# Designing a minibinder for the ribonuclease P protein component

The target is the ribonuclease P protein component from Pseudomonadota.

Target sequence: MVNYEFNRESRLLTPGHFQSVFSKPLRFGSSHITILVSPNIDERNRLGLAIAKKRVKLAVQRNRIKRQIRESFRLNQHDLPNIDMVVMVKSGTDQLENAEIRKQLEKIWRKIIQRHNS

Starting minibinder sequence: HPADDPEELTPRQQRKLQRALAAMRADLEKDGVSVDEGFRLHIEGMGESDDPRARRGARKFAAHASGILDILEEFERERAQ

Predicted complex (target, then binder):
């Protein structure tokens, strides 16, 4: 059950944490992806996703993008500081190949890590 | 490679973001849905649910989240000035 506990604790913002990210966020971005970040006092990272139909019309594309974000987070989460995040995507993200989505995410993870290791 | 550091929002930008959040809250509350519940419904994919209340909550949340992203893009353009 390690995978279930890890996912439950690490991958989803609880409902109460969504609003706290917006209270005083740091903003990180790329051409197609924006991540709002708020430090937390827990010993884990939490990921929230907000992918609107206005920006990505097809549900299959929204699900593809969500999967890429979750997998990239999972692979990088141990290098991230303890933060809560809301990831949002801009129009046109559905036209990107998976590799380009991952490349943009990797750059943002590095910016977040660099900002918090200072 | 930009050396573009993330920045705290200015007080005016923070107020605009907080007004957008308040608008989302008020709109969702018309359906008896909190912002946090709207978020949960959205990430669980309930925008395609057969339950009309859950569907409206998820879709309202997503529409407002898109508007918040518009605001954040505006802040990026302001910073480039």
């Amino acid at each position: 059950m390690v995978n279930y506990e890890f996912n439950r604790e690490s991958r989803l913002l609880t409902p109460g944490h969504f609003q706290s990210v917006f209270s005083k966020p740091l903003r990180f971005g790329s051409s197609h992806i924006t991540i709002l970040v708020s430090p937390n006092i827990d010993e884990r990272n939490r990921l929230g996703l907000a992918i609107a139909k206005k920006r990505v019309k097809l549900a299959v594309q929204r699900n593809r993008i969500k999967r890429q974000i979750r997998e990239s987070f999972r692979l990088n989460q141990h290098d991230l500081p303890n933060i809560d995040m809301v990831v949002m995507v801009k129009s046109g993200t559905d036209q990107l190949e998976n590799a380009e989505i991952r490349k943009q995410l990797e750059k943002i993870w590095r910016k977040i890590i660099q900002r918090h290791n200072s | 490679h930009p050396a573009d550091d993330p920045e705290e929002l200015t007080p005016r930008q923070q107020r605009k973001l907080q007004r957008a959040l308040a608008a989302m809250r008020a709109d969702l509350e018309k359906d008896g849905v909190s912002v946090d519940e709207g978020f949960r419904l959205h990430i669980e994919g309930m925008g395609e649910s057969d339950d009309p209340r859950a569907r409206r909550g998820a879709r309202k949340f997503a529409a407002h989240a898109s508007g918040i992203l518009d605001i954040l893009e505006e802040f990026e353009r302001e910073r480039a000035q």

All structures and binding outcomes described here are predicted by computation rather than measured in a laboratory.

## 1. p.Ser66Asp

What does a negative charge at Ser66, in the binder's third helix, do?

It leaves predicted stability about the same, so the starting design remains the baseline. Neither version can be placed reliably on the target, which leaves no contacts to compare.

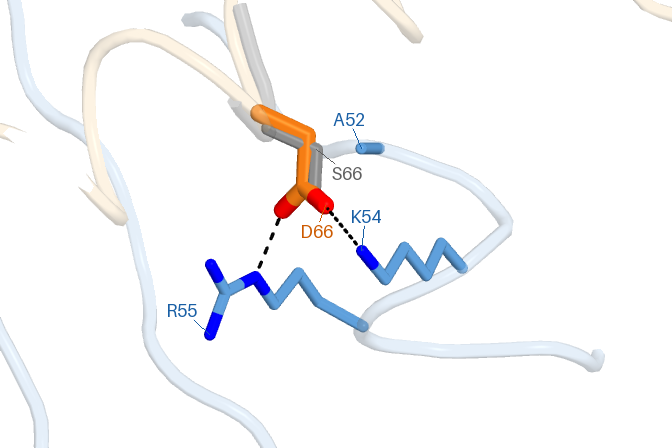
Binder mutation p.Ser66Asp, with the old side chain in gray, the new one in orange and target Ala52, Lys54 and Arg55 in blue. In every panel, a dashed line is a polar contact in that particular model; a bond that most other predictions lack is treated as absent in the text.

## 2. p.Leu17Lys

How does the binder fare with lysine replacing Leu17 in its first helix?

This mutation is predicted to destabilize the complex and is dropped. Putting a charge at a hydrophobic position may be costly, but with both binding arrangements uncertain, contacts cannot confirm that.

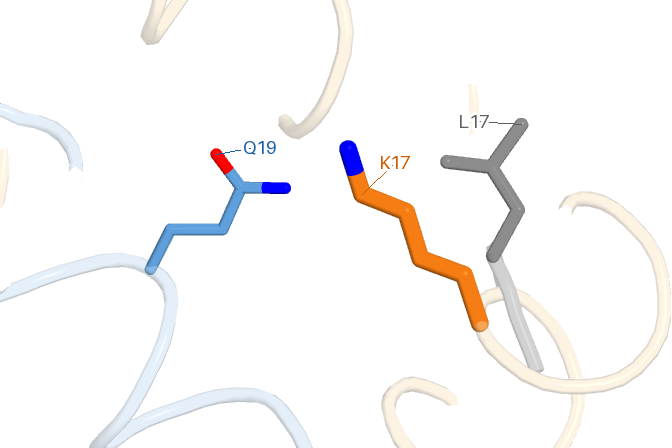
Mutation p.Leu17Lys with target Gln19, the old binder overlaid on the new pose.

## 3. p.Ala62Ser

What follows when Ala62, in the binder's third helix, gains a hydroxyl group?

Serine is predicted to stabilize the complex greatly, and this mutant becomes the baseline. The binder, previously without a dependable placement, now has one in which Ser62 hydrogen-bonds to the backbone of target Lys53. A small polar group plausibly anchors the helix against this target loop.

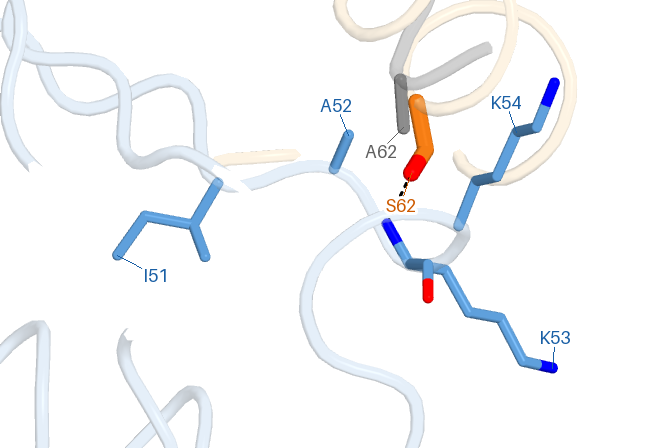
Mutation p.Ala62Ser with target Ile51, Ala52, Lys53 and Lys54.

## 4. p.Leu21His

What happens when histidine takes the place of Leu21 in the binder's first helix?

The swap is predicted to destabilize the complex, so leucine stays. Leu21 rests against target Phe22, while histidine touches both Phe22 and Gln19. Among other shifts, binder Leu17 reaches target Pro25 and binder His42 leaves target Ala50. The more polar histidine is probably a poorer partner for Phe22, despite its extra contact.

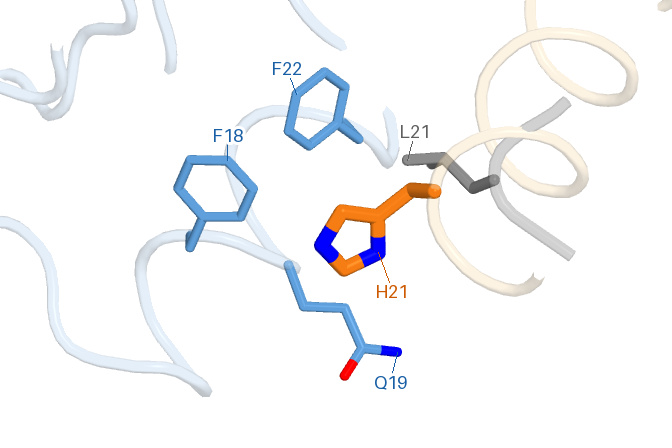
Mutation p.Leu21His with target Phe18, Gln19 and Phe22.

## 5. p.Glu73Arg

What is the effect of reversing the charge of Glu73 in the binder's third helix?

Strong destabilization is predicted, and the baseline stands. Glu73 forms a salt bridge with target Arg55 and lies against target Lys90, whereas the mutant has no reliable docking arrangement. Arginine likely turns attraction to this basic patch into repulsion.

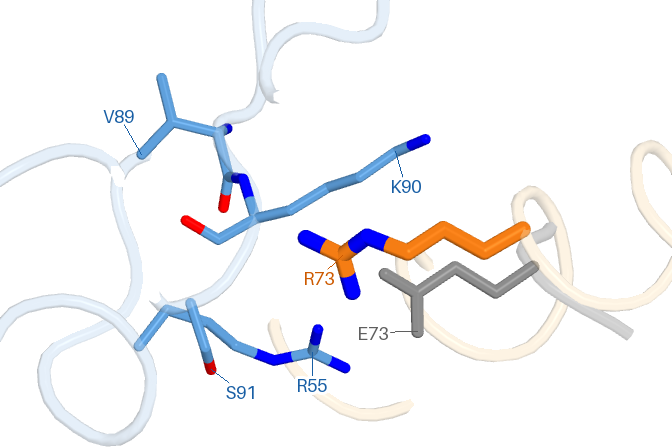
The p.Glu73Arg mutant overlaid on the earlier pose, with target Arg55, Val89, Lys90 and Ser91.

## 6. p.Phe61Asp

How does aspartate compare with Phe61 in the binder's third helix?

It is predicted to destabilize the complex severely and is not kept. Phe61 packs against target Phe18; with aspartate, the binder's placement becomes uncertain. A short, charged side chain presumably cannot replace the hydrophobic contact between two aromatic rings.

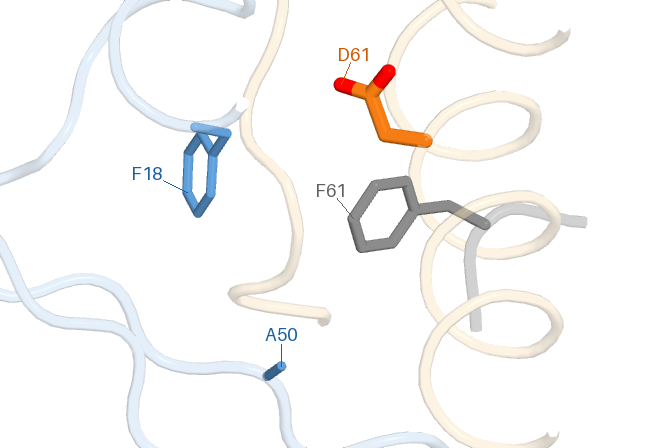
Mutation p.Phe61Asp with target Phe18 and Ala50.

## 7. p.Ser62Thr

Threonine keeps the hydroxyl of binder Ser62 and adds a methyl group, so what does it do here?

The mutation is predicted to destabilize the complex sharply, and serine is retained. Ser62 bonds to the backbone of target Lys53, but the mutant yields no trustworthy bound structure. Since alanine also fares much worse than serine, the site seems to need both a hydroxyl and a small, unbranched shape.

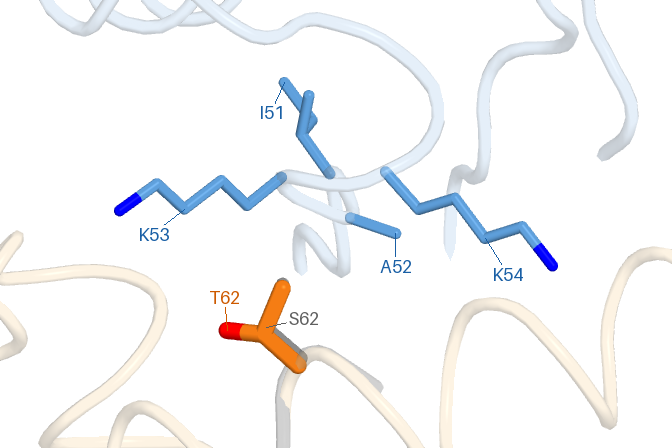
The p.Ser62Thr mutant overlaid on the earlier pose, with target Ile51, Ala52, Lys53 and Lys54.

## 8. p.Gln14Asp

What comes of exchanging Gln14, in the binder's first helix, for aspartate?

A large loss of stability is predicted, so glutamine stays. Gln14 hydrogen-bonds to the backbone of target Phe22 and Ser23, while the mutant cannot be positioned with confidence. Aspartate is shorter and lacks the amide's hydrogen-bond donor, and either difference could matter.

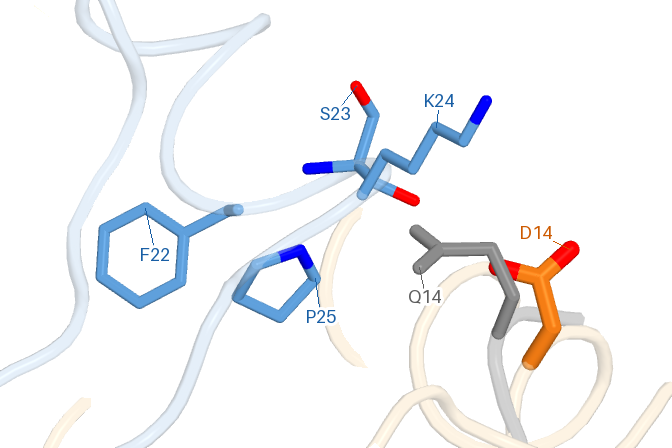
Mutation p.Gln14Asp with target Phe22, Ser23, Lys24 and Pro25.

## 9. p.Phe39Asp

How does the complex respond to aspartate at Phe39, in the binder's second helix?

The change is predicted to destabilize it heavily and is discarded. Phe39 sits against target Leu13, Phe18 and Gly48; the mutant has no well-defined binding mode. This largely nonpolar surface probably offers a carboxylate little in return for shedding its water.

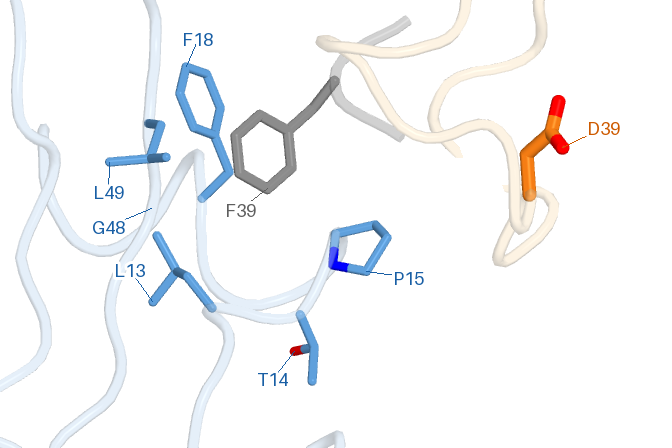
The p.Phe39Asp mutant overlaid on the earlier pose, with target residues including Leu13, Phe18 and Gly48.

## 10. p.Ile43Glu

What does glutamate do in place of Ile43, one turn along the same binder helix?

It is predicted to stabilize the complex substantially, giving a new baseline. Isoleucine only grazes target Leu49, Lys66 and Arg70. Glutamate forms a salt bridge with target Arg11, packs against Leu49 and hydrogen-bonds to that residue's backbone, while its own backbone bonds to Lys66. Binder Glu48 also gains a salt bridge with target Arg62. An acid appears to suit these basic surroundings far better than a loosely fitting hydrocarbon.

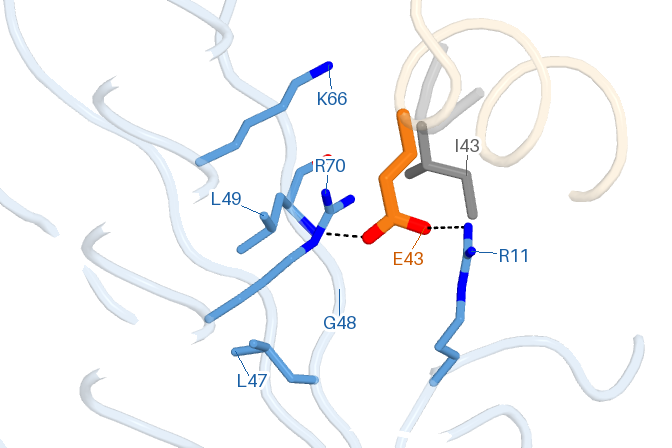
Mutation p.Ile43Glu with target residues including Arg11, Leu49, Lys66 and Arg70.

## 11. p.Phe39Lys

What if binder Phe39 becomes a positively charged lysine?

Lysine is predicted to destabilize the complex, and the baseline is unchanged. Phe39 now contacts target Leu12, Phe18 and Gly48, of which lysine keeps only Phe18. The salt bridge from binder Glu43 to target Arg11 also disappears. New contacts elsewhere, such as binder Met24 against target Phe18, apparently do not compensate.

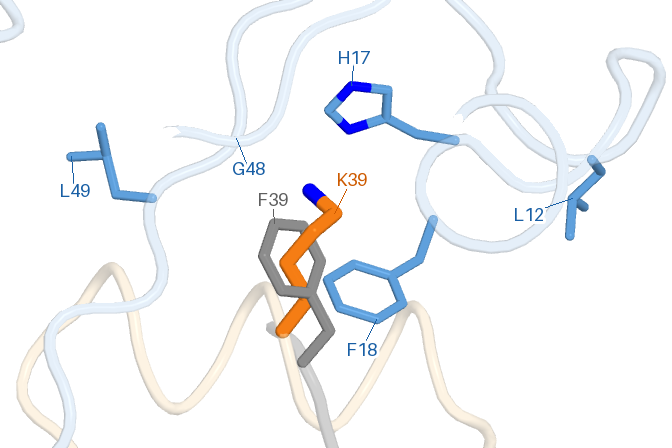
Mutation p.Phe39Lys with target residues including Leu12, Phe18 and Gly48.

## 12. p.Glu7Tyr

What results from placing tyrosine at Glu7, in the binder's N-terminal loop?

This mutation is predicted to stabilize the complex and joins the baseline. Glu7 packs against target Arg27 and forms a salt bridge with it. Tyrosine gives those up, keeps the backbone-to-backbone hydrogen bond with Arg27, and lies against target Leu26, Phe28 and Arg115. Binder Pro6 loses its contacts with the last two, while binder Asp5 and Glu48 gain salt bridges with target Arg115 and Lys53, respectively. The benefit may come from the ring's broad surface, the accompanying shifts, or both.

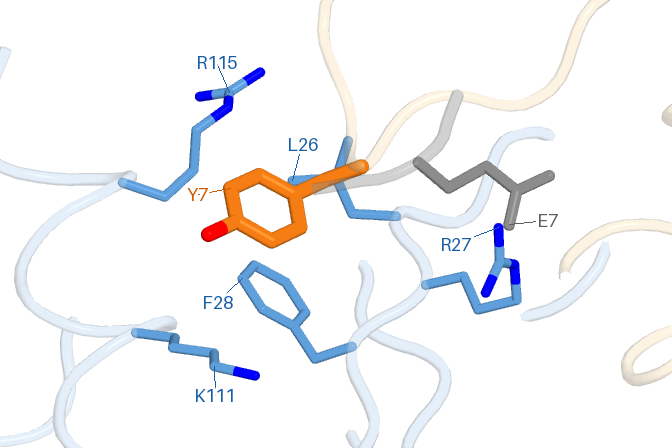
Mutation p.Glu7Tyr with target Leu26, Arg27, Phe28, Lys111 and Arg115.

## 13. p.Asp5Trp

How does tryptophan perform at Asp5, in the same binder loop?

Predicted stability hardly moves, and aspartate is kept. The salt bridge to target Arg115 gives way to a glancing contact with target Arg27, and binder Tyr7 loses its packing against target Leu26, Phe28 and Arg115. New hydrogen bonds from the backbones of binder Ala3 and Asp4, to target Arg27 and Lys111 respectively, may offset these losses.

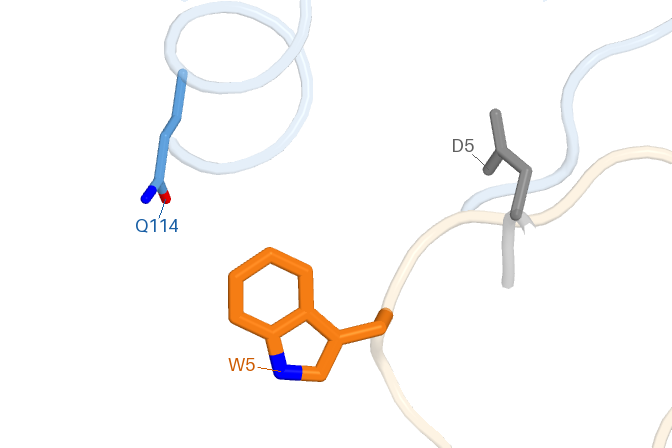
Mutation p.Asp5Trp with target Gln114, the old binder overlaid on the new pose.

## 14. p.Leu69Glu

What happens when Leu69, in the binder's third helix, becomes glutamate?

The predicted effect is roughly neutral, so the baseline keeps leucine. Both side chains lie against target Arg55, Met88 and Lys90. Glutamate adds contact with target Val89 and a hydrogen bond to Thr34, but binder Glu48 loses its salt bridge with target Lys53. This mixed basic and nonpolar patch seems to accept either chemistry.

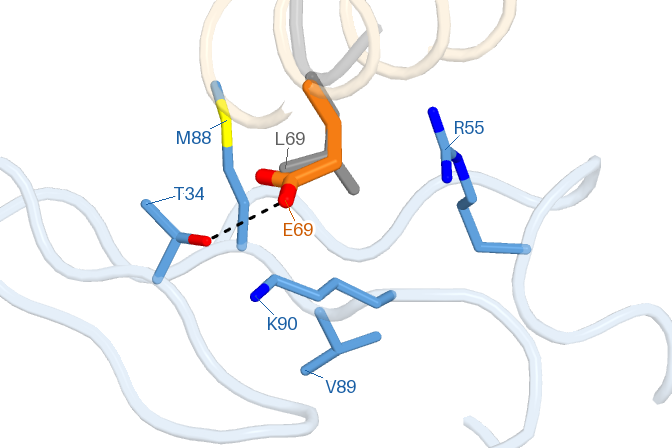
Mutation p.Leu69Glu with target Thr34, Arg55, Met88, Val89 and Lys90.

## 15. p.Gln14Trp

What does a large aromatic side chain do at binder Gln14?

Tryptophan is predicted to destabilize the complex greatly and is rejected. It keeps glutamine's hydrogen bond to the backbone of target Ser23 but loses the one to Phe22. Binder Asp5 and Tyr7 also lose contacts, although similar losses are tolerated in p.Asp5Trp. Together with the aspartate result, this suggests that glutamine's particular reach and bonding pattern matter.

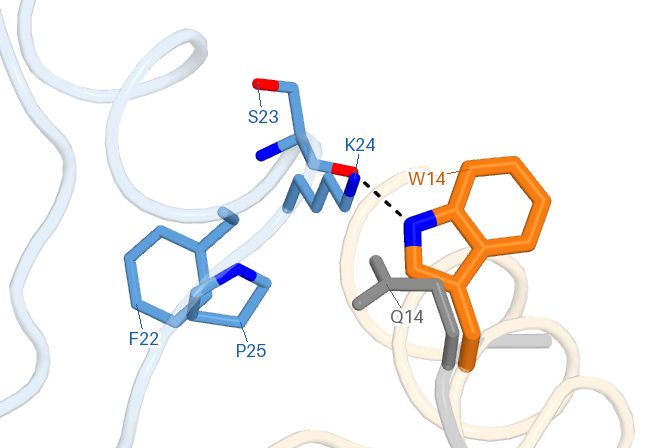
Mutation p.Gln14Trp with target Phe22, Ser23, Lys24 and Pro25.

## 16. p.Leu9Trp

How does enlarging the binder's loop residue Leu9 to tryptophan turn out?

The prediction is a much less stable complex, so Leu9 remains. Tryptophan preserves leucine's contact with target Pro25 and also reaches Leu36. However, binder Tyr7 leaves target Leu26 and Phe28, and binder Asp5 loses its salt bridge with target Arg115. The bulk may displace the loop, but given the neutral result of p.Asp5Trp, these contacts do not fully explain so large a penalty.

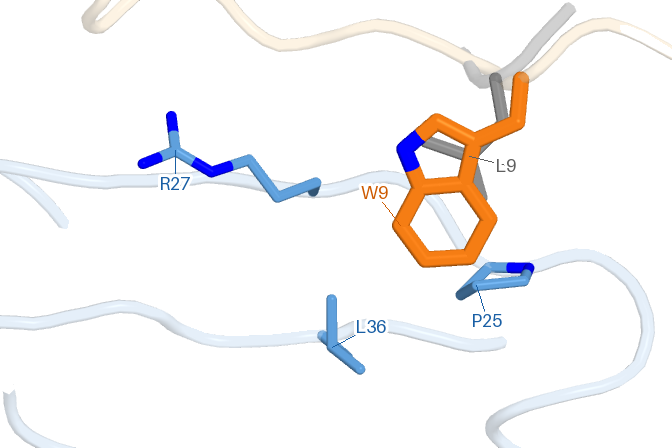
Mutation p.Leu9Trp with target Pro25, Arg27 and Leu36.

## 17. p.Phe39Leu

What is the outcome when binder Phe39 becomes leucine, which is smaller but still hydrophobic?

Leucine is predicted to destabilize the complex and is not adopted. Like lysine, it touches target Phe18 but no longer reaches Leu12 or Gly48. With aspartate, lysine and leucine all falling short, the site appears to favor the ring's size and shape as well as its nonpolar character.

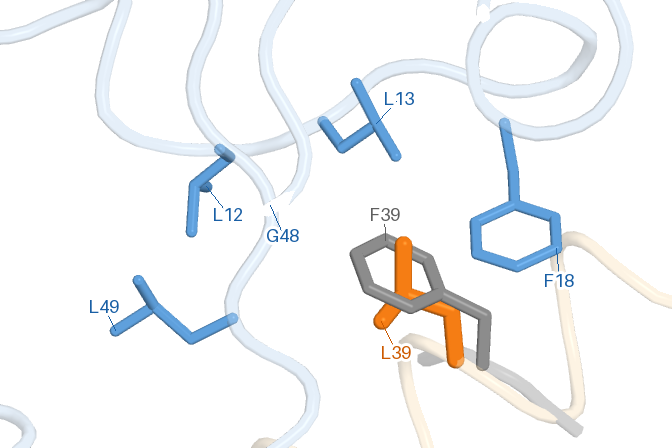
Mutation p.Phe39Leu with target residues including Leu12, Phe18 and Gly48.

## 18. p.Arg25Glu

What does a charge reversal do at Arg25, in the binder's first helix?

It makes little difference to predicted stability, and arginine stays. Arg25 hydrogen-bonds to target Gln19, which glutamate merely brushes. Binder Asp36 also loses its hydrogen bond to Gln19, suggesting that these bonds contribute little overall.

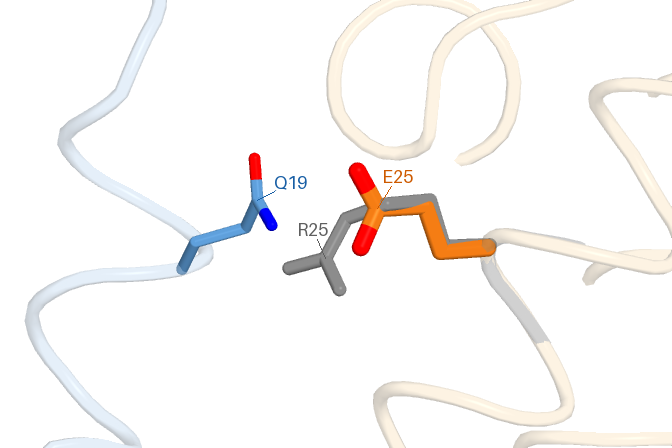
Mutation p.Arg25Glu with target Gln19.

## 19. p.Phe61Ile

How does a branched, nonpolar isoleucine fare at binder Phe61?

The substitution is predicted to destabilize the complex, so phenylalanine is retained. Phe61 meets target Phe18, whereas isoleucine makes no consistent target contact. Binder Phe39 also shifts from target Leu12 and Gly48 toward Ala50. As with aspartate, the shorter side chain probably cannot span the gap that the ring fills.

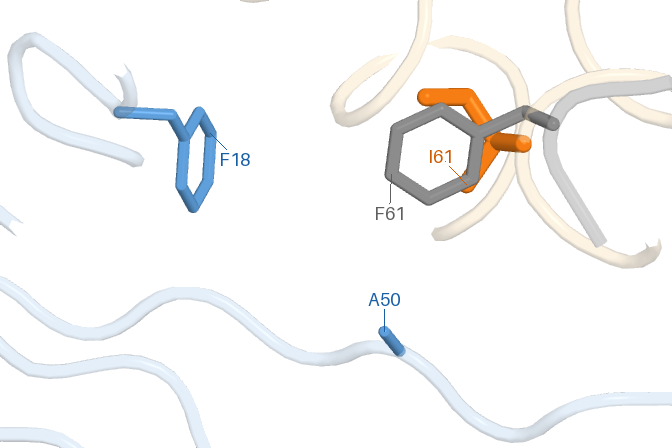
Mutation p.Phe61Ile with target Phe18 and Ala50.

## What the predictions favor

The best design overall carries p.Glu7Tyr + p.Ile43Glu + p.Ala62Ser. It has a confidently modelled interface and is predicted to form a far more stable complex than the starting design.

Final minibinder sequence: HPADDPYELTPRQQRKLQRALAAMRADLEKDGVSVDEGFRLHEEGMGESDDPRARRGARKFSAHASGILDILEEFERERAQ

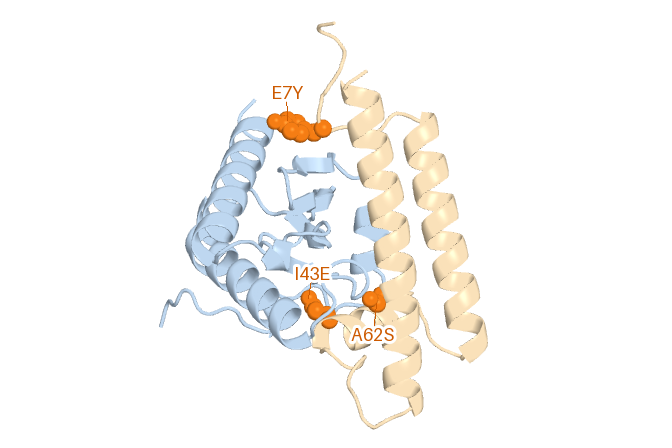
The whole final complex, with the target in pale blue, the binder in pale orange and the side chains that differ from the start as orange spheres.

The predictions favor a hydrophobic center over target Phe18 and Phe22. Binder positions 39 and 61 do best with phenylalanine against Phe18, and positions 17 and 21 with leucine against Phe22. Charged replacements at 17, 39 and 61, smaller hydrophobic ones at 39 and 61, and histidine at 21 are all disfavored.

Around that center, they favor well-fitted hydrogen bonds to the target's backbone, from a small serine at binder position 62 and a glutamine at 14. Acids suit the basic patches, with binder Glu43 facing target Arg11 and binder Glu73 facing target Arg55 and Lys90. In the binder's N-terminal loop, tyrosine is preferred at position 7 and leucine at 9.

Binder positions 5, 25 and 69 tolerate the substitution tried at each. The changes most to be avoided, by predicted cost, are aspartate at 14, 39 or 61, tryptophan at 9 or 14, arginine at 73, and even one extra methyl group on the serine at 62.